Nanobody design against a DUF6966 domain-containing protein

The site on this DUF6966 domain-containing protein from Williamsia poses a problem of mixed chemistry. Its helices present leucine, methionine, alanine and glycine beside charged and polar residues, so a nanobody must cover nonpolar surface without leaving buried polar groups unpaired. All structures and effects on binding described here are computed predictions, not measurements.

Target sequence: MSDAGDGVDIPEHLLGLLQGFELALETAGENFWARRIGEIRAAIAVGDPYAVQRLFTSFGGSGSLNDLQLEGDVRRMSSEIYLIAKETWHQIRHAN

Starting nanobody: EVQLQASGGGLVQAGGSLRLSCAASGSIRSIIGMAWYRQSPGKERELVAKSFSRFTLYADSVKGRFTISNDAAKNTVDLQMNSLKPEDTAVYYCNADVLRRRGGPLEIENVWGQGTQVTVSS

This is the structural model for those sequences.
């Protein structure tokens, strides 16, 4: 609860990217990950800083987003989301 | 507040083209994505095209025929529809994802415009 709430902002474009990625995953038939991305997006939108950590860690290990065979723009979306999640989580940790 | 006004619908012969336009007004800097959806009688509303950040998405049924584009100077998002088929007959709706701050957490609100009828005759 001790976040310096007015000192750390979630990048606004991250939410737009996540909403678009959720739709792209649904279109690709990846319903488990579409649902999980939607839940993470909703948590990020309400200011849960650990949701950014959950997003970042979704890209590692067995059964992760990296196990999906994403192509084209969907793969580029995924890569951009990863980089933003990594940097945003790093900034949140430094603010504490 | 964001308001959306869709226009450009009408009657066209199969193989023809139409261009839909969606003008946004109000707090438009809060818009983080815009899309076109359509609904045919007896069917659920479906995504046609979405633009957000530097990315676009298209329904498989319209890829190669429809193009979504933004005009930042006019605060519009357009849908160029080419090689139209009778199956494209529907009411087309513009949609915006609007980012809202309510003294704390961010929220995403979906705003819908009024529909515009597209009818493709065989």
């Amino acid at each position: 609860m001790s976040d310096a709430g007015d000192g750390v902002d979630i990048p606004e474009h991250l939410l737009g990217l996540l909403q678009g990625f959720e739709l792209a995953l649904e279109t690709a038939g990846e319903n488990f990950w579409a649902r999980r991305i939607g839940e993470i997006r909703a948590a990020i939108a309400v200011g849960d800083p650990y949701a950014v950590q959950r997003l970042f860690t979704s890209f590692g290990g067995s059964g992760s987003l990296n196990d999906l065979q994403l192509e084209g723009d969907v793969r580029r979306m995924s890569s951009e989301i990863y980089l933003i999640a990594k940097e945003t989580w790093h900034q949140i940790r430094h603010a504490n | 507040e964001v308001q959306l006004q869709a226009s450009g619908g009408g009657l066209v012969q199969a193989g023809g083209s139409l261009r839909l336009s969606c003008a946004a007004s109000g707090s438009i800097r809060s818009i983080i994505g815009m899309a076109w959806y359509r609904q045919s009688p007896g069917k659920e509303r479906e995504l046609v095209a979405k633009s957000f950040s530097r990315f676009t998405l298209y329904a498989d049924s319209v890829k190669g025929r429809f193009t979504i584009s933004n005009d930042a100077a006019k605060n519009t998002v357009d849908l160029q529809m080419n090689s139209l088929k009778p199956e494209d007959t529907a009411v087309y709706y513009c949609n915006a994802d609007v980012l809202r701050r309510r003294g704390g957490p961010l929220e995403i609100e979906n705003v819908w415009g009024q529909g515009t009828q597209v009818t493709v005759s065989s």

Numbering runs sequentially along each chain and follows no antibody scheme. Residues belong to the nanobody unless marked as the target's. Each variant is built on and compared with the template, the best design so far.

The first variant combines I32T in CDR1 with D97N in CDR3. Ile32 rests against target Gly16, and Asp97 hydrogen-bonds to target Gln19. The variant outperforms the starting design in silico and becomes the template. Both new residues only graze those partners, while Thr56 gains backbone and side-chain hydrogen bonds to target Asp73. These bonds may explain the gain, which cannot be assigned to either change.

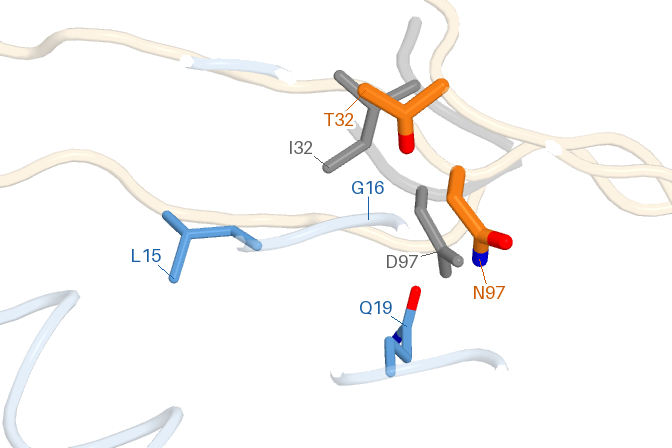
I32T and D97N beside target Leu15, Gly16 and Gln19, with old side chains gray, new ones orange and target residues blue. In every panel, a dashed line is a polar contact in that particular model; the text goes by what most predictions agree on, which may be fewer bonds.

Next come F52V in CDR2 and L106Y in CDR3. Phe52 covers target Leu17, Gly20 and Met77, while Leu106 touches target Leu15 and shares a backbone hydrogen bond with target Ala45. Predicted binding is stronger, and both changes are kept. Val52 retains only target Leu17, and Lys50 replaces Leu57 against target Leu23. Tyr106 preserves the leucine's contacts, adds packing against target Glu12 and Ala45, and hydrogen-bonds to that glutamate, which loses its salt bridge to Arg101. A ring tipped with a hydroxyl plausibly suits this partly charged patch.

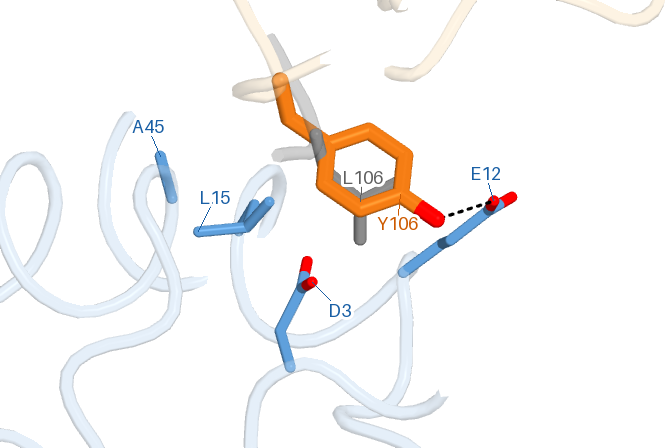
L106Y with target Glu12, Leu15 and Ala45.

V52Y alters the valine touching target Leu17, and R102V replaces a CDR3 arginine with no stable partner. By the model, this variant is far less likely to bind. It has no reliable placement, so crowding by the tyrosine is only a possible explanation.

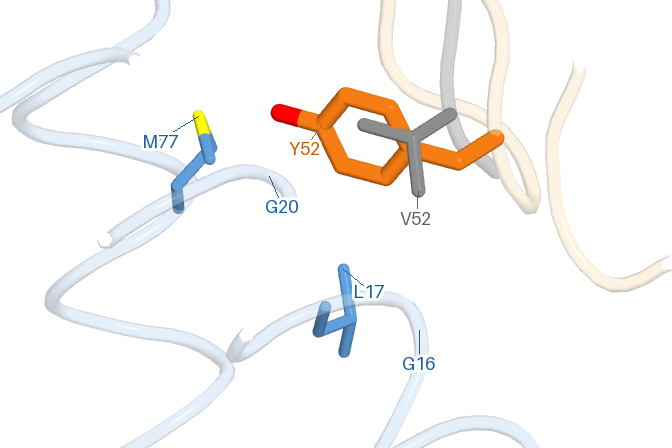
V52Y with target Leu17, Gly20 and Met77.

L57I and R101Q replace a CDR2 leucine lying against target Ala24 and a CDR3 arginine paired with target Asp3. The pair underperforms in silico by a wide margin. Ile57 touches target Gly20 and Ala24, but Gln101 finds no lasting partner and Tyr106 loses its hydrogen bond to target Glu12. The polar losses may outweigh the added packing.

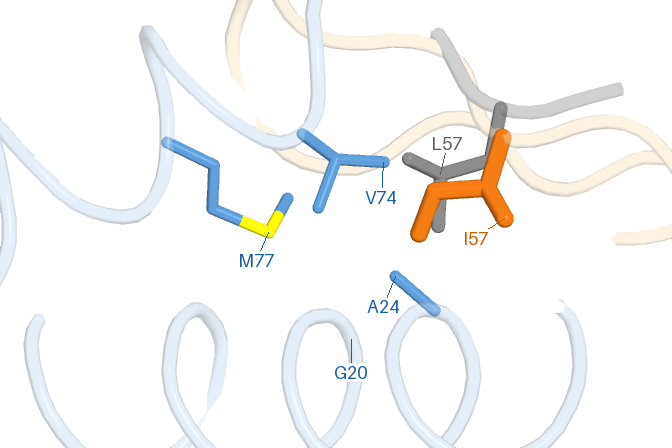
L57I with target Gly20 and Ala24.

F55L is combined with Y106M. In CDR2, Phe55 lies among target Leu17, Asp73, Arg76, Met77 and Glu80, while Tyr106 engages target Glu12, Leu15 and Ala45. Predicted binding is much weaker, and no dependable complex emerges. Both replacements are hydrophobic, suggesting that nonpolar character alone cannot stand in for at least one of the aromatic side chains.

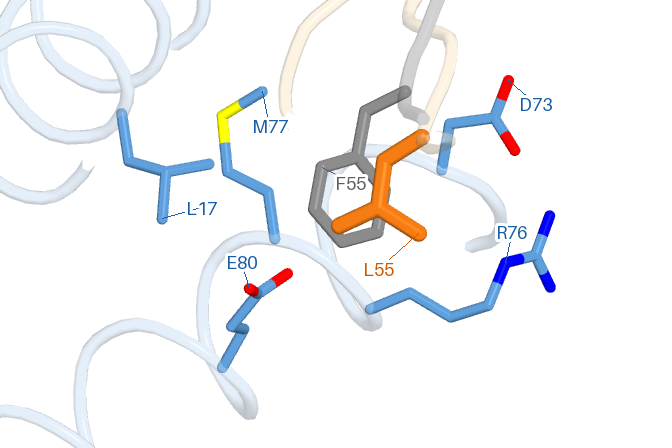
F55L with target Leu17, Arg76 and Met77.

F55R changes the same phenylalanine, and P105N replaces a CDR3 proline resting on target Val46. The variant greatly underperforms the template in silico. The nanobody docks differently, with Arg55 forming a salt bridge to target Glu30. Losing nonpolar contacts in both loops probably undermines the original arrangement.

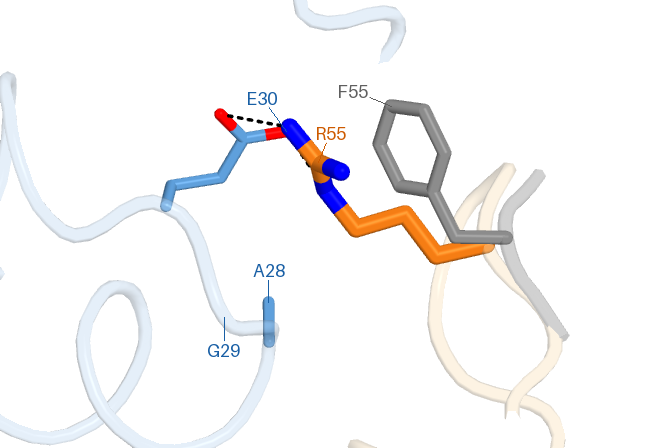
F55R near target Ala28, Gly29 and Glu30, with the old binder laid onto the new pose.

R101L removes the charge paired with target Asp3, while Y106W enlarges the residue hydrogen-bonded to target Glu12. The model finds binding far less likely and cannot place the nanobody with confidence. The missing charge, the missing hydroxyl or the bulkier ring could each contribute.

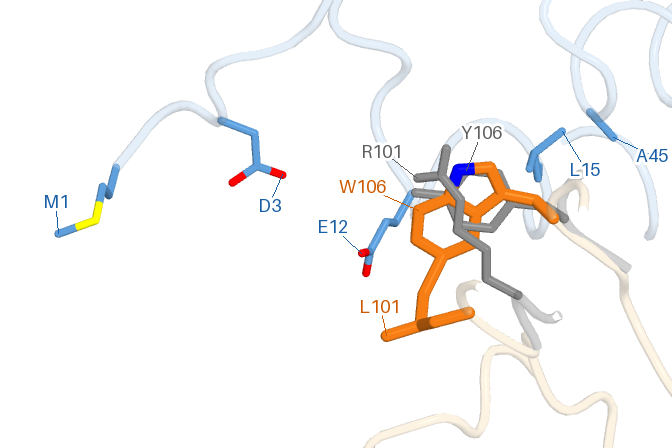
Y106W and R101L with target Asp3, Glu12 and Leu15.

F55K and T56H replace the ring beside target Met77 and the threonine bonded to target Asp73. Predicted binding is weaker. The nanobody shifts, with Lys55 pairing with target Glu30 and His56 making no consistent contact. As with arginine, a positive charge at position 55 seems a poor substitute for the ring, despite the acidic residues around it.

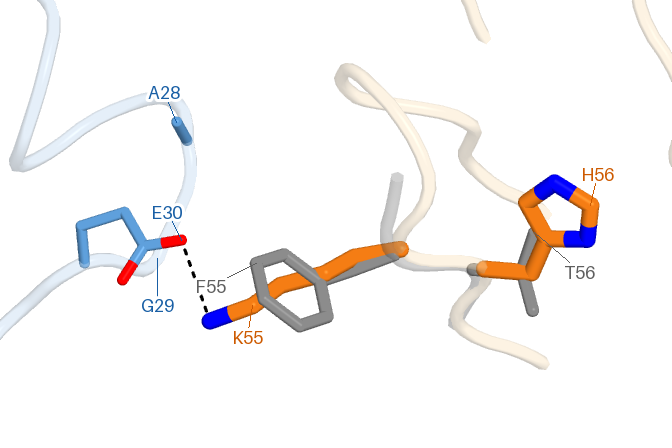
F55K and T56H near target Glu30, with the old binder laid onto the new pose.

V52I and T56I alter the contacts with target Leu17 and Asp73, respectively. This variant underperforms in silico. Ile52 moves to target Gly16, and Ile56, lacking a hydroxyl, keeps only the backbone bond. Asn97 trades packing for a hydrogen bond to target Gln19, Lys50 leaves target Leu23, and Tyr106 loses its bond to target Glu12. Small additions of bulk apparently disturb the fit widely.

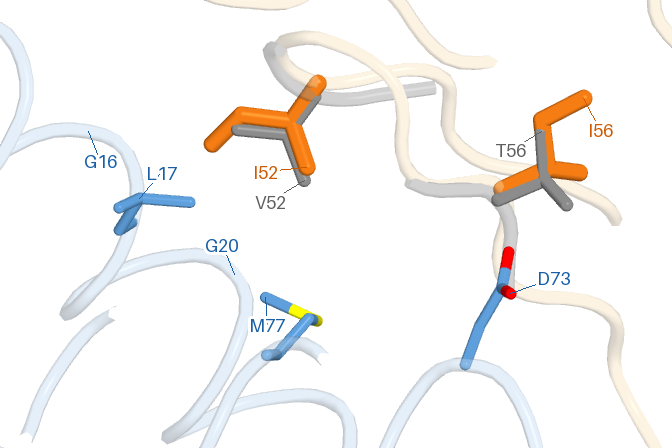
V52I and T56I with target Gly16, Leu17 and Asp73.

V52I, at the contact with target Leu17, is next paired with Y106I, at the contact with target Glu12, Leu15 and Ala45. Predicted binding is far weaker. Ile52 again moves to target Gly16. Ile106 keeps target Leu15 and the backbone bond but misses target Glu12, whose renewed salt bridge with Arg101 seems insufficient compensation.

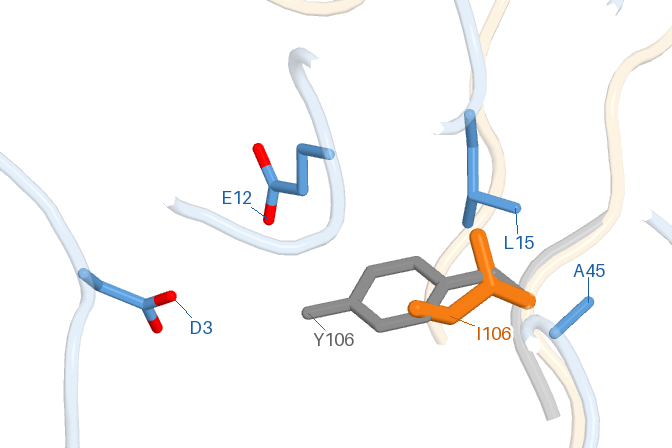
Y106I with target Glu12, Leu15 and Ala45.

N97Y alone replaces the asparagine that now lies against target Gln19. By the model, the variant is much less likely to bind. No trustworthy complex is available to explain this, although tyrosine may simply be too large here.

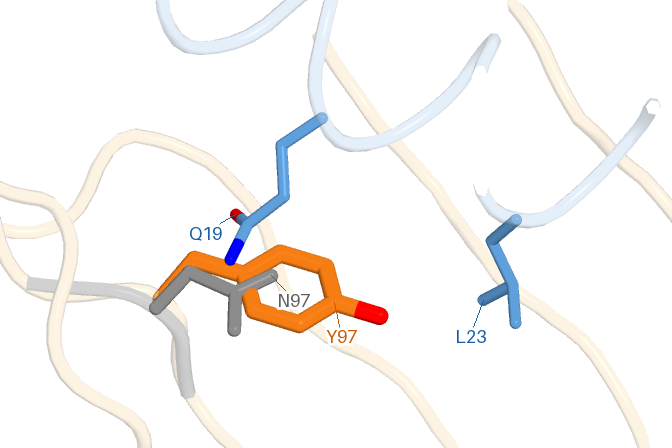
N97Y with target Gln19 and Leu23, the variant laid onto the earlier design's pose.

L57F, another single change, replaces the leucine touching target Ala24. It outperforms the template in silico and is carried forward. Phe57 spans target Gly20, Leu23 and Ala24 on one helical stretch and target Val74 and Met77 on another. The ring probably fills space left open by the small glycine and alanine, burying more nonpolar surface.

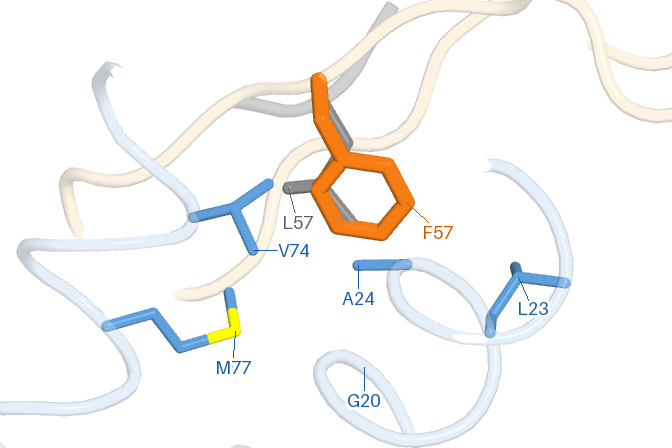
L57F with target Gly20, Leu23, Ala24, Val74 and Met77.

L99A shortens a CDR3 leucine that leans on target Glu12. Predicted binding becomes much weaker, and the nanobody's placement is uncertain. The leucine may be needed to cover the glutamate's carbon chain or to support the loop.

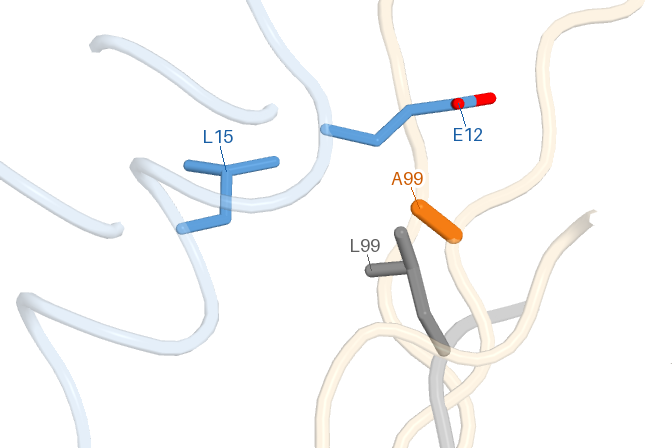
L99A with target Glu12 and Leu15.

F57G removes the ring over target Gly20 and its neighbors, and Y106L restores leucine beside target Glu12. The variant underperforms severely in silico, with no well-defined complex. Lost packing in both loops is a likely cause, and glycine may also loosen CDR2.

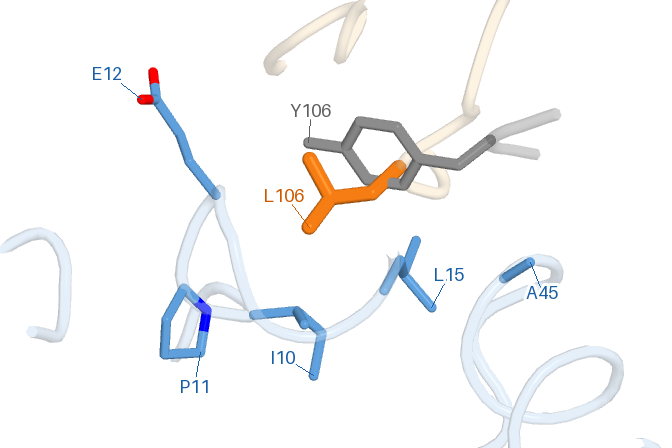
Y106L with target Glu12, Leu15 and Ala45.

N97D and Y106L restore the starting residues at the contacts with target Gln19 and Glu12. Binding is far less likely, by the model. Asp97 only brushes target Gln19, and Leu106 keeps just target Leu15 and the backbone bond. Thr56 gains a hydrogen bond to target Asp73 and Arg101 a salt bridge to target Glu12, but these apparently cannot offset the lost tyrosine, the added charge or both.

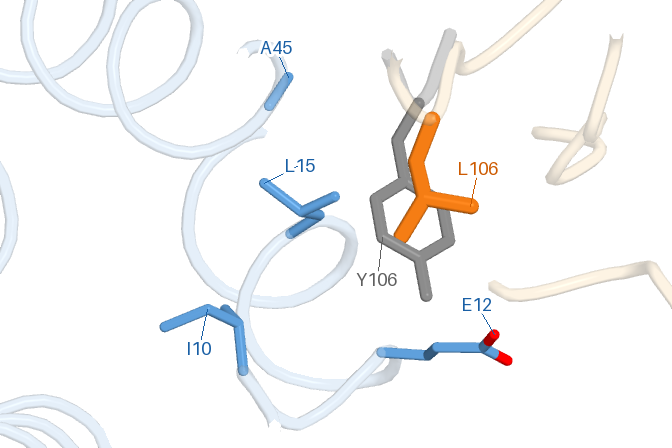
Y106L with target Ile10, Glu12, Leu15 and Ala45.

Y58T changes a CDR2 tyrosine that only skims target Thr27. Predicted binding is far weaker. Thr58 has no stable partner, while Lys50 gains contact with target Gly20 and Leu99 with target Leu15. These contacts do not explain the result.

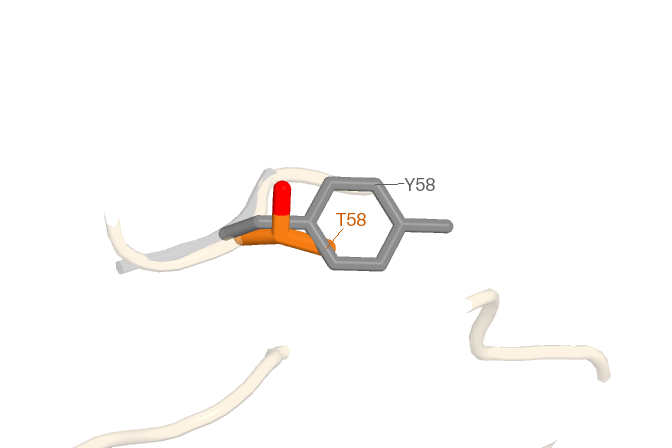
Y58T, with no target residue close enough to draw.

V52D and F55R put charges in place of residues that both now touch target Leu17 and Met77. The variant underperforms heavily in silico and cannot be reliably positioned. Burying charges against this nonpolar patch is probably costly.

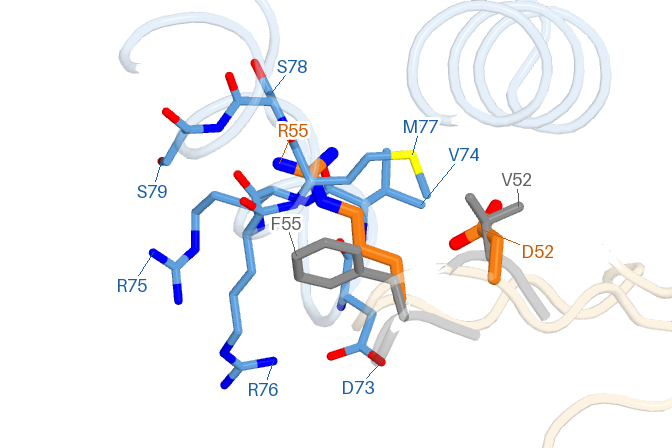
F55R and V52D near target Asp73, Arg76 and Met77, the variant laid onto the earlier design's pose.

The best design overall carries I32T, F52V, L57F, D97N and L106Y. Its predicted binding is far stronger than that of the starting nanobody, although confidence in the modelled interface is moderate.

Final sequence: EVQLQASGGGLVQAGGSLRLSCAASGSIRSITGMAWYRQSPGKERELVAKSVSRFTFYADSVKGRFTISNDAAKNTVDLQMNSLKPEDTAVYYCNANVLRRRGGPYEIENVWGQGTQVTVSS

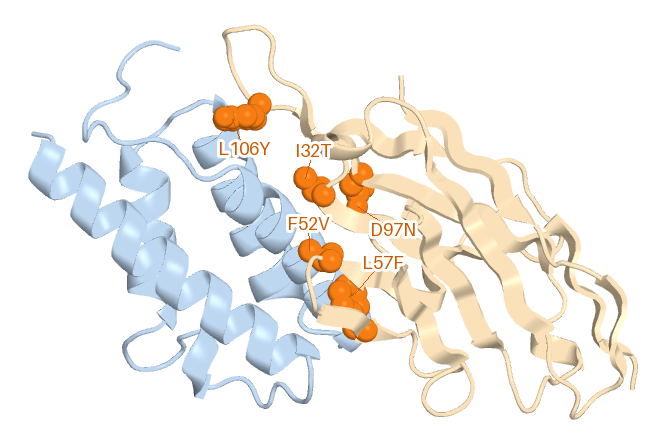
The final complex, with the target pale blue, the binder pale orange and side chains that differ from the start as orange spheres.

For this target, the predictions favor aromatic CDR2 side chains over the nonpolar helical surface: Phe55 against target Leu17 and Met77, Phe57 over target Gly20 and Ala24, and a compact Val52 alongside. Polar contacts accompany them, from Thr56 to target Asp73 and from Arg54 to target Glu80. In CDR3 they favor Tyr106, which both packs against and hydrogen-bonds to target Glu12, with leucine at position 99 and a small, neutral Asn97 by target Gln19. Only Phe57, Tyr58, Leu99 and the preference for asparagine over tyrosine at position 97 rest on single changes, and the other tested preferences are inferred from pairs. The predictions argue against charge at positions 52 and 55, a large ring at 97, replacing Arg101 or Tyr106, and trimming Leu99 or Tyr58, even though the latter makes little direct contact.